The target was a resolvase HTH domain-containing protein from Streptosporangiaceae.

Target sequence: MAGRRPKIDRVQLGRLVEAGWSVQELAERFGVSESGVLQAKRAAGLSKAMLDHSRAIPWRLRAEHRQSGPATNLRNLSAVAQGRKIPEEKLNTALRWARRLVDGGLDIAYRPEDGFCEITASEDSHIAALLADVRRVVEE

Starting binder sequence: SRFSIDGVEDIEDFEDAIEDVYEFAEEARRSGSPEAEELYRLIARIRDQFRRGRRRLSPDEVYELLEEDMRKAIRIAQRLAQ

Structure prediction before any mutation:
Amino acid sequence: MAGRRPKIDRVQLGRLVEAGWSVQELAERFGVSESGVLQAKRAAGLSKAMLDHSRAIPWRLRAEHRQSGPATNLRNLSAVAQGRKIPEEKLNTALRWARRLVDGGLDIAYRPEDGFCEITASEDSHIAALLADVRRVVEE
Amino acid sequence: SRFSIDGVEDIEDFEDAIEDVYEFAEEARRSGSPEAEELYRLIARIRDQFRRGRRRLSPDEVYELLEEDMRKAIRIAQRLAQ
Repeated sequence: MAGRRPKIDRVQLGRLVEAGWSVQELAERFGVSESGVLQAKRAAGLSKAMLDHSRAIPWRLRAEHRQSGPATNLRNLSAVAQGRKIPEEKLNTALRWARRLVDGGLDIAYRPEDGFCEITASEDSHIAALLADVRRVVEE
Repeated sequence: SRFSIDGVEDIEDFEDAIEDVYEFAEEARRSGSPEAEELYRLIARIRDQFRRGRRRLSPDEVYELLEEDMRKAIRIAQRLAQ
């Protein structure tokens, strides 16, 4: 009985994932924990990459503001900061917008009744921090 | 259809889908329908698990752990909405 941990066959895993098997079903089938399944899917490139925009957009947006220019630019910068590739034109548009704010001493804020608004930047500028995160990824 | 997670690419859209089904279930259970009550219990559990998972798990992990249950909830919601 070699005491080796079970190896998940990557081809079989891929077939079952494509067939719609849940993490719970896969864990049972392969005799591993749910965490083990999640790790195997990630290693095989089968995980659904899920973006999290909560750092870039820390406000609860009303529905009518979710597709605004600032929201779109913030999501595009956030995606790049998280390692997602996006069309160069969209990145350049978002960067130009963010750089204009920083160069003007401005930051971005949100109010439900008004939408996004430009405010005087503080030492803790939100847009400057996001731009730094993007630069770190793009320059690496 | 009115409810779906097909095409969801970020965790905020997934949360919005949960909240949409939850609001629907709250209204639907007022009819007294057993299926609506089943939906409410399921989506309430999903919502709670999502909120807890967001504190301890990556967005990928939260989505993958809840995806099957969420698809089940959506199927029930779609039946009730017809």

All structures and binding outcomes here were predicted, with no experimental measurements behind them.

Step 1 introduced p.Glu12Asn in binder helix 1. The starting design could not be placed reliably on the target, so the glutamate had no known partners. Versus the start, the mutant was predicted to bind far better and became the current lead. Asn12 rested against target His53 and hydrogen-bonded to its backbone and to Ser54. A neutral amide probably supplied these bonds without repelling nearby target Asp52.

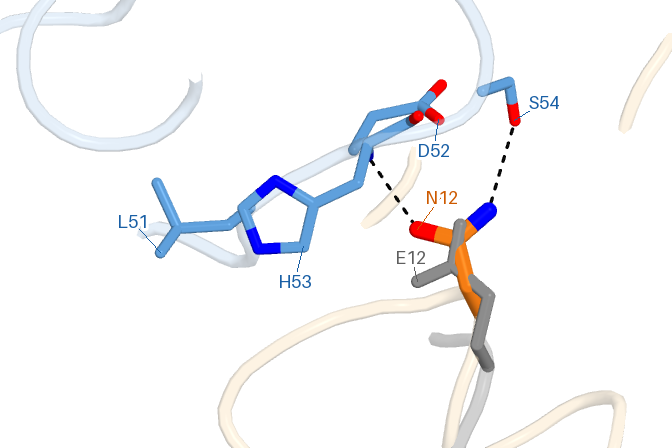
Mutation p.Glu12Asn, with the old side chain gray, the new one orange, and target Leu51, Asp52, His53 and Ser54 blue. Dashes in these pictures mark polar contacts in a single prediction; the text follows the consensus of the predictions, so the two can differ.

Step 2 tested p.Glu9Lys in a binder loop, where the glutamate made a backbone-to-backbone hydrogen bond with target Leu51 and a salt bridge with Arg84. The prediction classed it as strongly affinity-reducing. Lys9 only grazed target Met50 and Leu51, and binder Glu64 and Leu65 lost contact with target Leu38. Reversing the charge near an arginine probably dislodged the loop.

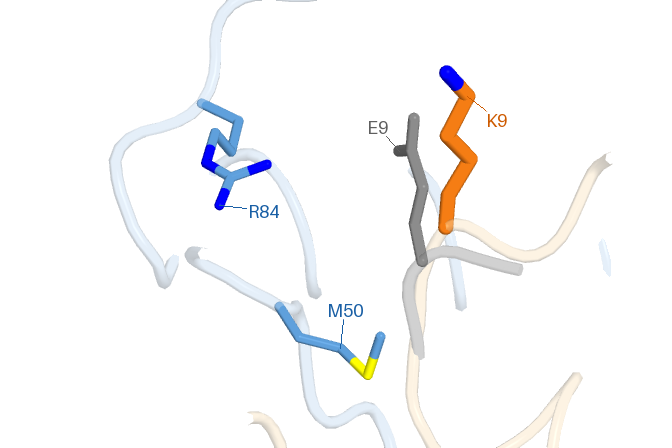
Mutation p.Glu9Lys with target Met50 and Arg84.

Step 3 replaced the same glutamate through p.Glu9Thr. The computed verdict for binding was impairment. Thr9 kept the backbone bond to target Leu51 but lacked the salt bridge, and binder Pro59 left target Asp52. Removing the charge apparently cost less than reversing it.

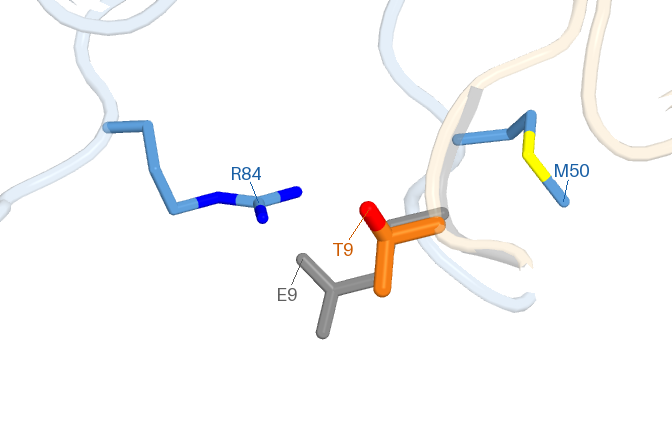
Mutation p.Glu9Thr with target Met50 and Arg84.

Step 4 combined p.Val8Ile in the loop with p.Ile11Glu and p.Asp16Glu in helix 1. Val8 had grazed target Met50, Ile11 had contacted target Met50 and Asp52 while bonding to the Leu51 backbone, and Asp16 had formed a salt bridge with target Arg66. Versus the current lead, predicted binding was far worse. No reliable binding arrangement emerged. An acid beside target Asp52 was a plausible cause, although no mutation was isolated.

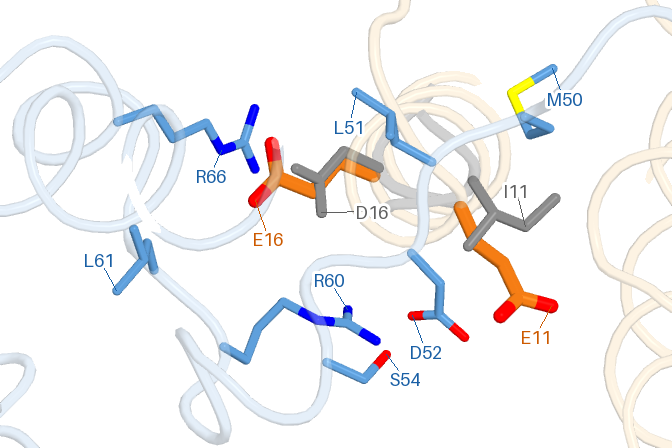
Mutations p.Ile11Glu and p.Asp16Glu, overlaid on the earlier design's pose, with target Met50, Leu51, Asp52, Arg60 and Arg66.

Step 5 joined p.Asp10Ser in the loop to p.Glu64Asp and p.Asp69Arg in helix 3. Asp10 had contacted target Leu51 and His53, Glu64 had touched target Leu38 and paired with Lys41, and Asp69 had brushed target Gln24. The trio was classified as affinity-enhancing in the prediction and became the current lead. Ser10 still touched target Leu51, Asp64 kept its salt bridge and met target Val23, and Arg69 only brushed target Gln24. Binder Ile11 lost its contact with target Met50. These contacts did not explain the gain.

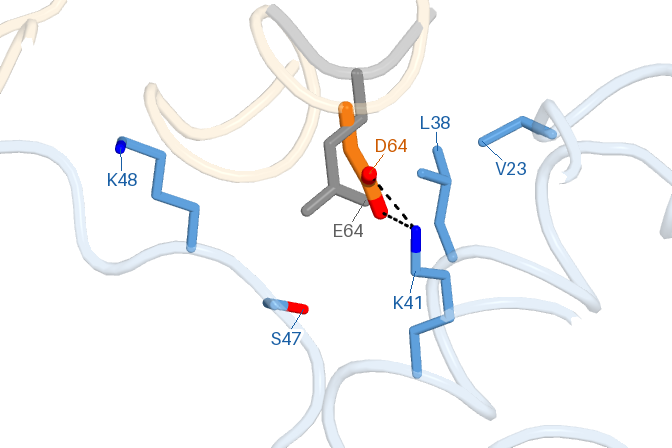
Mutation p.Glu64Asp with target Val23, Leu38 and Lys41.

Step 6 made p.Asn12Leu and p.Glu19Gln in helix 1. Asn12 had hydrogen-bonded to target His53 and Ser54, and Glu19 had formed a salt bridge with target Arg60. With both introduced, binding was expected to suffer. Leu12 lay against target His53 and Ile57, while Gln19 found no lasting partner and binder Glu15 paired with target Arg60 instead. Hydrophobic contact apparently could not replace the lost polar bonds, though either mutation could have been responsible.

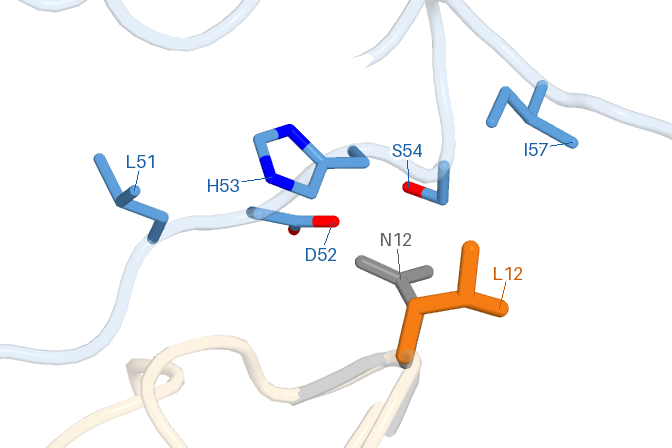
Mutation p.Asn12Leu with target His53, Ser54 and Ile57.

Step 7 combined p.Asn12Glu and p.Glu23Asp in helix 1 with p.Tyr63Trp in helix 3. Asn12 had held target His53 and Ser54, Glu23 had skimmed target Arg60, and Tyr63 had leaned on target Lys48 and Met50. The variant was modelled to bind worse than the current lead. Trp63 kept the same partners and Asp23 had no steady one. Glu12 bonded to the backbone of target His53 and Ser54 but lay near Asp52, suggesting charge repulsion. Binder Asp16 and Asp20 also lost salt bridges to target Arg60 and Arg66, respectively.

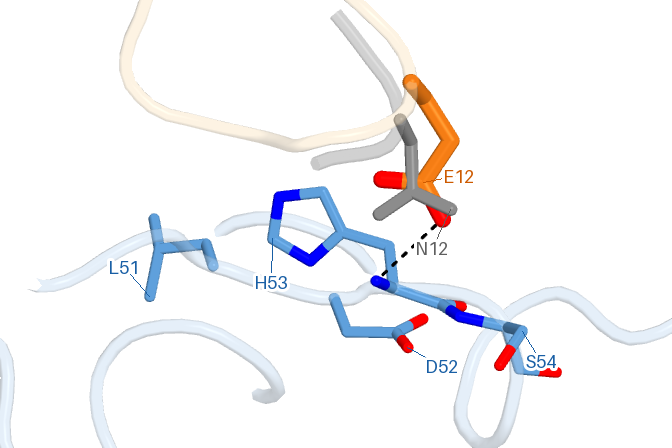
Mutation p.Asn12Glu with target Asp52, His53 and Ser54.

Step 8 paired p.Glu9Leu with p.Asp16Glu. In the current lead, Glu9 showed only its backbone bond to target Leu51, while Asp16 bridged target Arg60 and Arg66. The computed classification was strongly affinity-reducing. Leu9 kept the backbone bond, but Glu16 paired only with target Arg66, which lost its bridge to binder Asp20. A thinner charge network may have contributed, as may the missing acid in the loop.

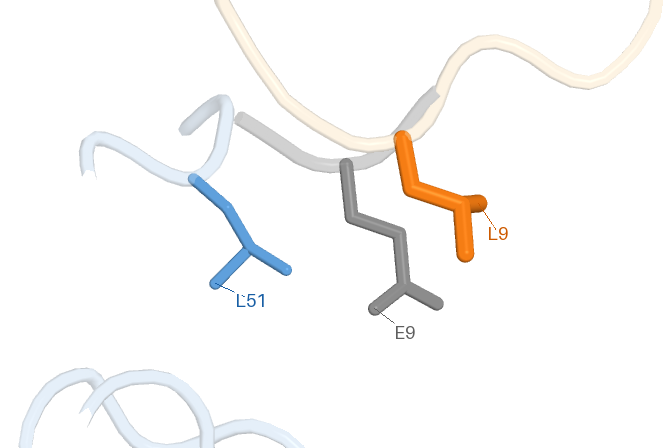
Mutation p.Glu9Leu with target Leu51.

Step 9 introduced p.Ile11Asp, where isoleucine had rested on target Asp52 and bonded to the Leu51 backbone. The predicted verdict was severe impairment. Asp11 kept only the backbone bond, and binder Arg54 lost its links to target Asp52 and Ser54. Placing one carboxylate near another probably disturbed this polar cluster.

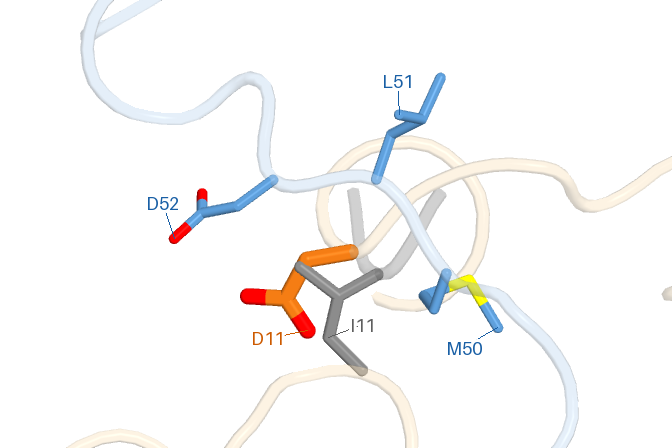
Mutation p.Ile11Asp with target Met50, Leu51 and Asp52.

Step 10 tested p.Glu9Trp at the loop residue whose backbone bonded to target Leu51. Against the current lead, it was predicted to bind far worse. Trp9 retained that bond and touched target Lys48, but binder Asp16 lost its bridge to target Arg60. Every replacement of binder Glu9 had removed a negative charge, suggesting that this charge mattered near a basic surface even without a persistent salt bridge.

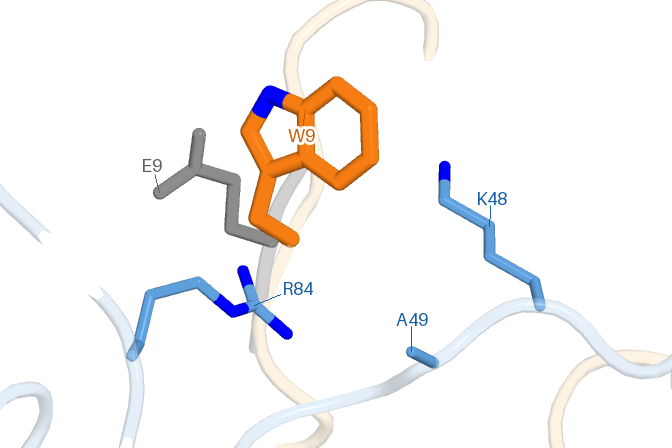
Mutation p.Glu9Trp with target Lys48, Ala49 and Arg84.

Step 11 brought together p.Asn12Asp, p.Asp48Arg and p.Asp64Leu. Asn12 had bonded to target His53 and Ser54, Asp48 in binder helix 2 had no lasting target contact, and Asp64 had touched target Val23 and paired with Lys41. The prediction classed the set as strongly affinity-reducing. Asp12 sat near the like charge of target Asp52, Arg48 remained unengaged, and Leu64 contacted target Leu38, Lys41 and Ser47 without a salt bridge. Both the repulsion and the lost ion pair were plausible costs.

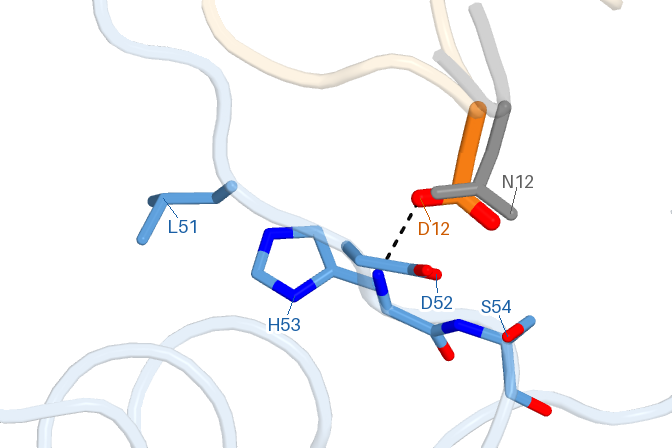
Mutation p.Asn12Asp with target Asp52, His53 and Ser54.

Step 12 combined p.Ile11Leu with p.Asp60Ser in helix 3. Ile11 had engaged target Leu51 and Asp52, and Asp60 had hydrogen-bonded to the backbone of target Met50. With this pair, the computed verdict was impairment. Leu11 kept its backbone bond but traded target Asp52 for Met50, and Ser60 bonded to the backbone of target Lys48. Binder Asn12 and Arg54 both lost hydrogen bonds to target Ser54, perhaps because the fit had shifted.

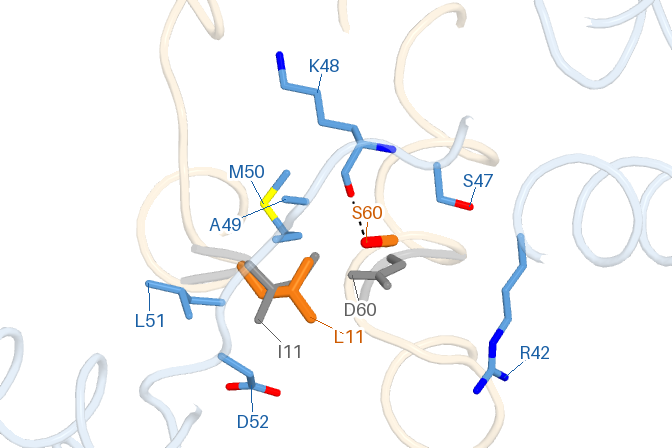
Mutations p.Asp60Ser and p.Ile11Leu with target Lys48, Met50, Leu51 and Asp52.

Step 13 made p.Glu19Tyr, replacing a glutamate that lay against target Arg60 and formed a salt bridge with it. The mutant was predicted to bind about as well as the current lead and was not retained. Tyr19 still lay against that arginine, so ring contact may have offset the lost ion pair.

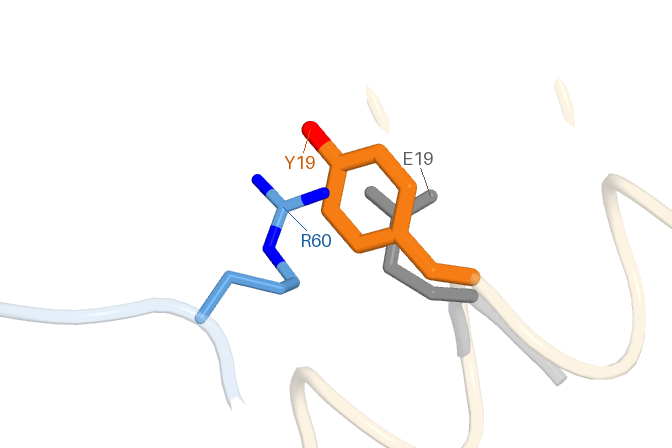
Mutation p.Glu19Tyr with target Arg60.

Step 14 tested p.Ile11Arg at the isoleucine that engaged target Leu51 and Asp52. Its predicted class was strongly affinity-reducing. Arg11 kept the backbone bond and formed a salt bridge with target Asp52, but binder Arg54 and Pro59 lost that partner, and Arg54 also released target Ser54. The new bridge apparently displaced more useful interactions.

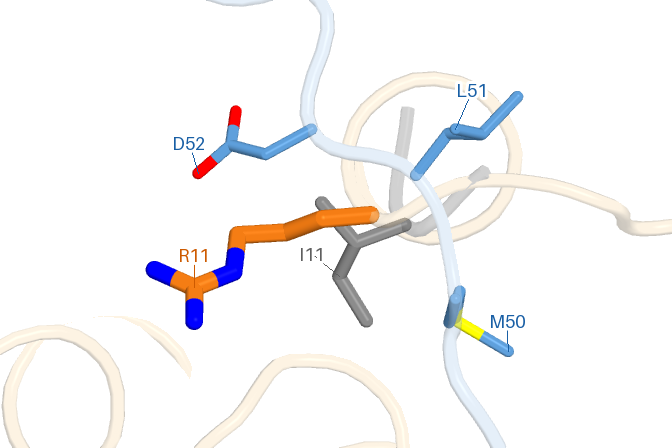
Mutation p.Ile11Arg with target Met50, Leu51 and Asp52.

Step 15 introduced p.Arg54His in helix 2, where arginine had paired with target Asp52 and hydrogen-bonded to target Ser54. The modelled verdict for binding was impairment. His54 scarcely reached either residue, probably because histidine is shorter and mostly uncharged. Contacts around target Arg60 also rearranged.

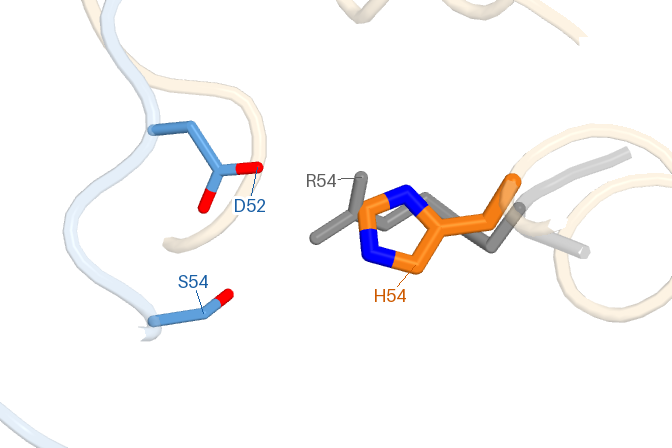
Mutation p.Arg54His with target Asp52 and Ser54.

Step 16 combined p.Glu19Trp with p.Arg54His, altering the partners of target Arg60 and of target Asp52 and Ser54, respectively. Versus the current lead, predicted binding was worse. Trp19 rested on target Arg60, and His54 hydrogen-bonded to target Asp52 without a salt bridge. Given the previous step, the histidine was the likelier cause.

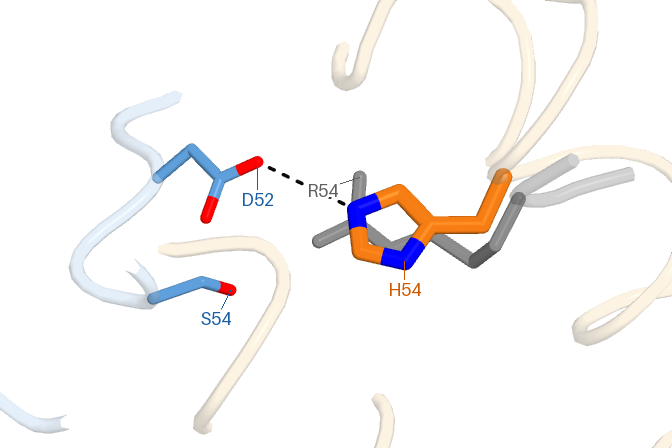
Mutation p.Arg54His in the double mutant, with target Asp52 and Ser54.

Step 17 paired p.Asp16Tyr in helix 1 with p.Glu68Gly in helix 3. Asp16 had bridged target Arg60 and Arg66, and Glu68 had touched target Ser22. The pair was computed to be affinity-enhancing and became the current lead. Tyr16 lay against both arginines and hydrogen-bonded to the backbone of target Leu61, while Gly68 hardly reached target Ser22. A broad ring with a hydroxyl may have suited this site better than a carboxylate, but neither mutation was tested alone.

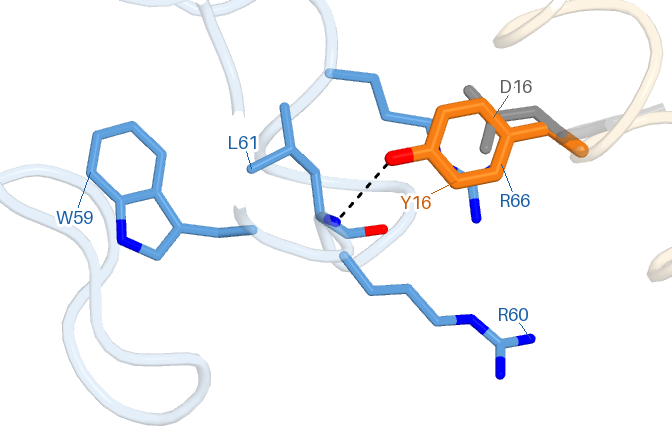
Mutation p.Asp16Tyr with target Trp59, Arg60, Leu61 and Arg66.

Step 18 made p.Glu61Asp in helix 3, shortening an acid paired with target Arg42. The predicted verdict was essentially no change, and the current lead stood. Asp61 kept the salt bridge and lay against target Leu38 and Arg42, suggesting that either length could deliver the charge.

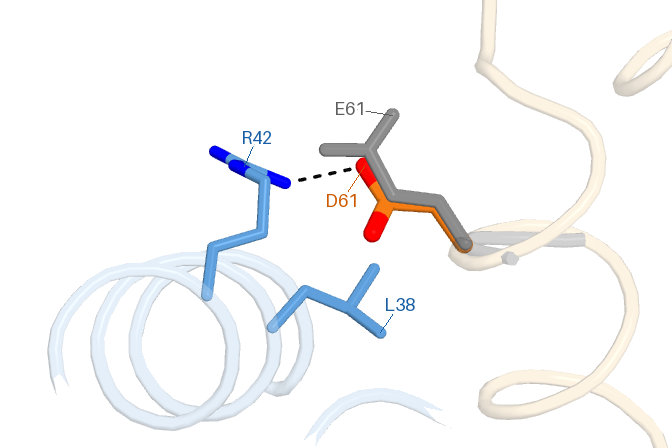
Mutation p.Glu61Asp with target Leu38 and Arg42.

The best design overall came from step 17 and was predicted to bind far better than the start, with a confidently modelled interface. It carried p.Asp10Ser, p.Glu12Asn, p.Asp16Tyr, p.Glu64Asp, p.Glu68Gly and p.Asp69Arg.

Final binder sequence: SRFSIDGVESINDFEYAIEDVYEFAEEARRSGSPEAEELYRLIARIRDQFRRGRRRLSPDEVYDLLEGRMRKAIRIAQRLAQ

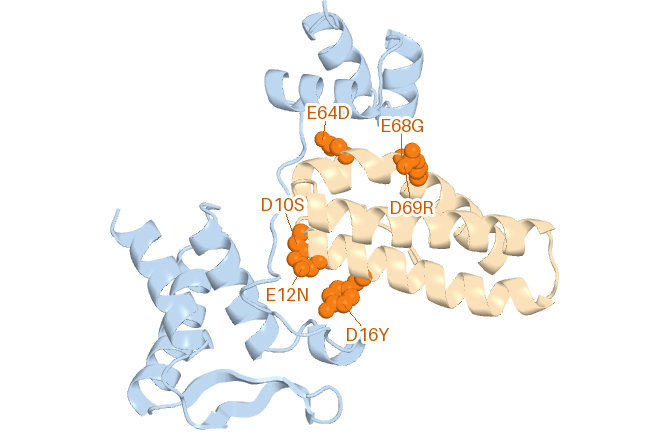
The final complex, with the target pale blue, the binder pale orange and side chains that differ from the start as orange spheres.

The predictions favored a binder that gripped the target loop from Lys48 to Ser54. Binder Glu9 and Ile11 paired with the backbone of target Leu51, and the preferred side chains were an acid at 9 and a beta-branched hydrophobe at 11. A neutral amide at binder position 12 served target His53 and Ser54, and a long, positive arginine at 54 reached target Asp52 and Ser54.

Around this core, the favored design set binder Tyr16 against target Arg60 and Arg66, although its support came from a double mutant, while position 19 accepted glutamate or tyrosine. In binder helix 3, Asp60 and Tyr63 met the target loop, acids at 61 and 64 paired with target Arg42 and Lys41, and Arg69 paired with target Glu34 in the final model. The predictions disfavored acids at binder positions 11 and 12, loss of the acid at 9, and changes that pulled binder Arg54 from its partners, even when they created a new salt bridge.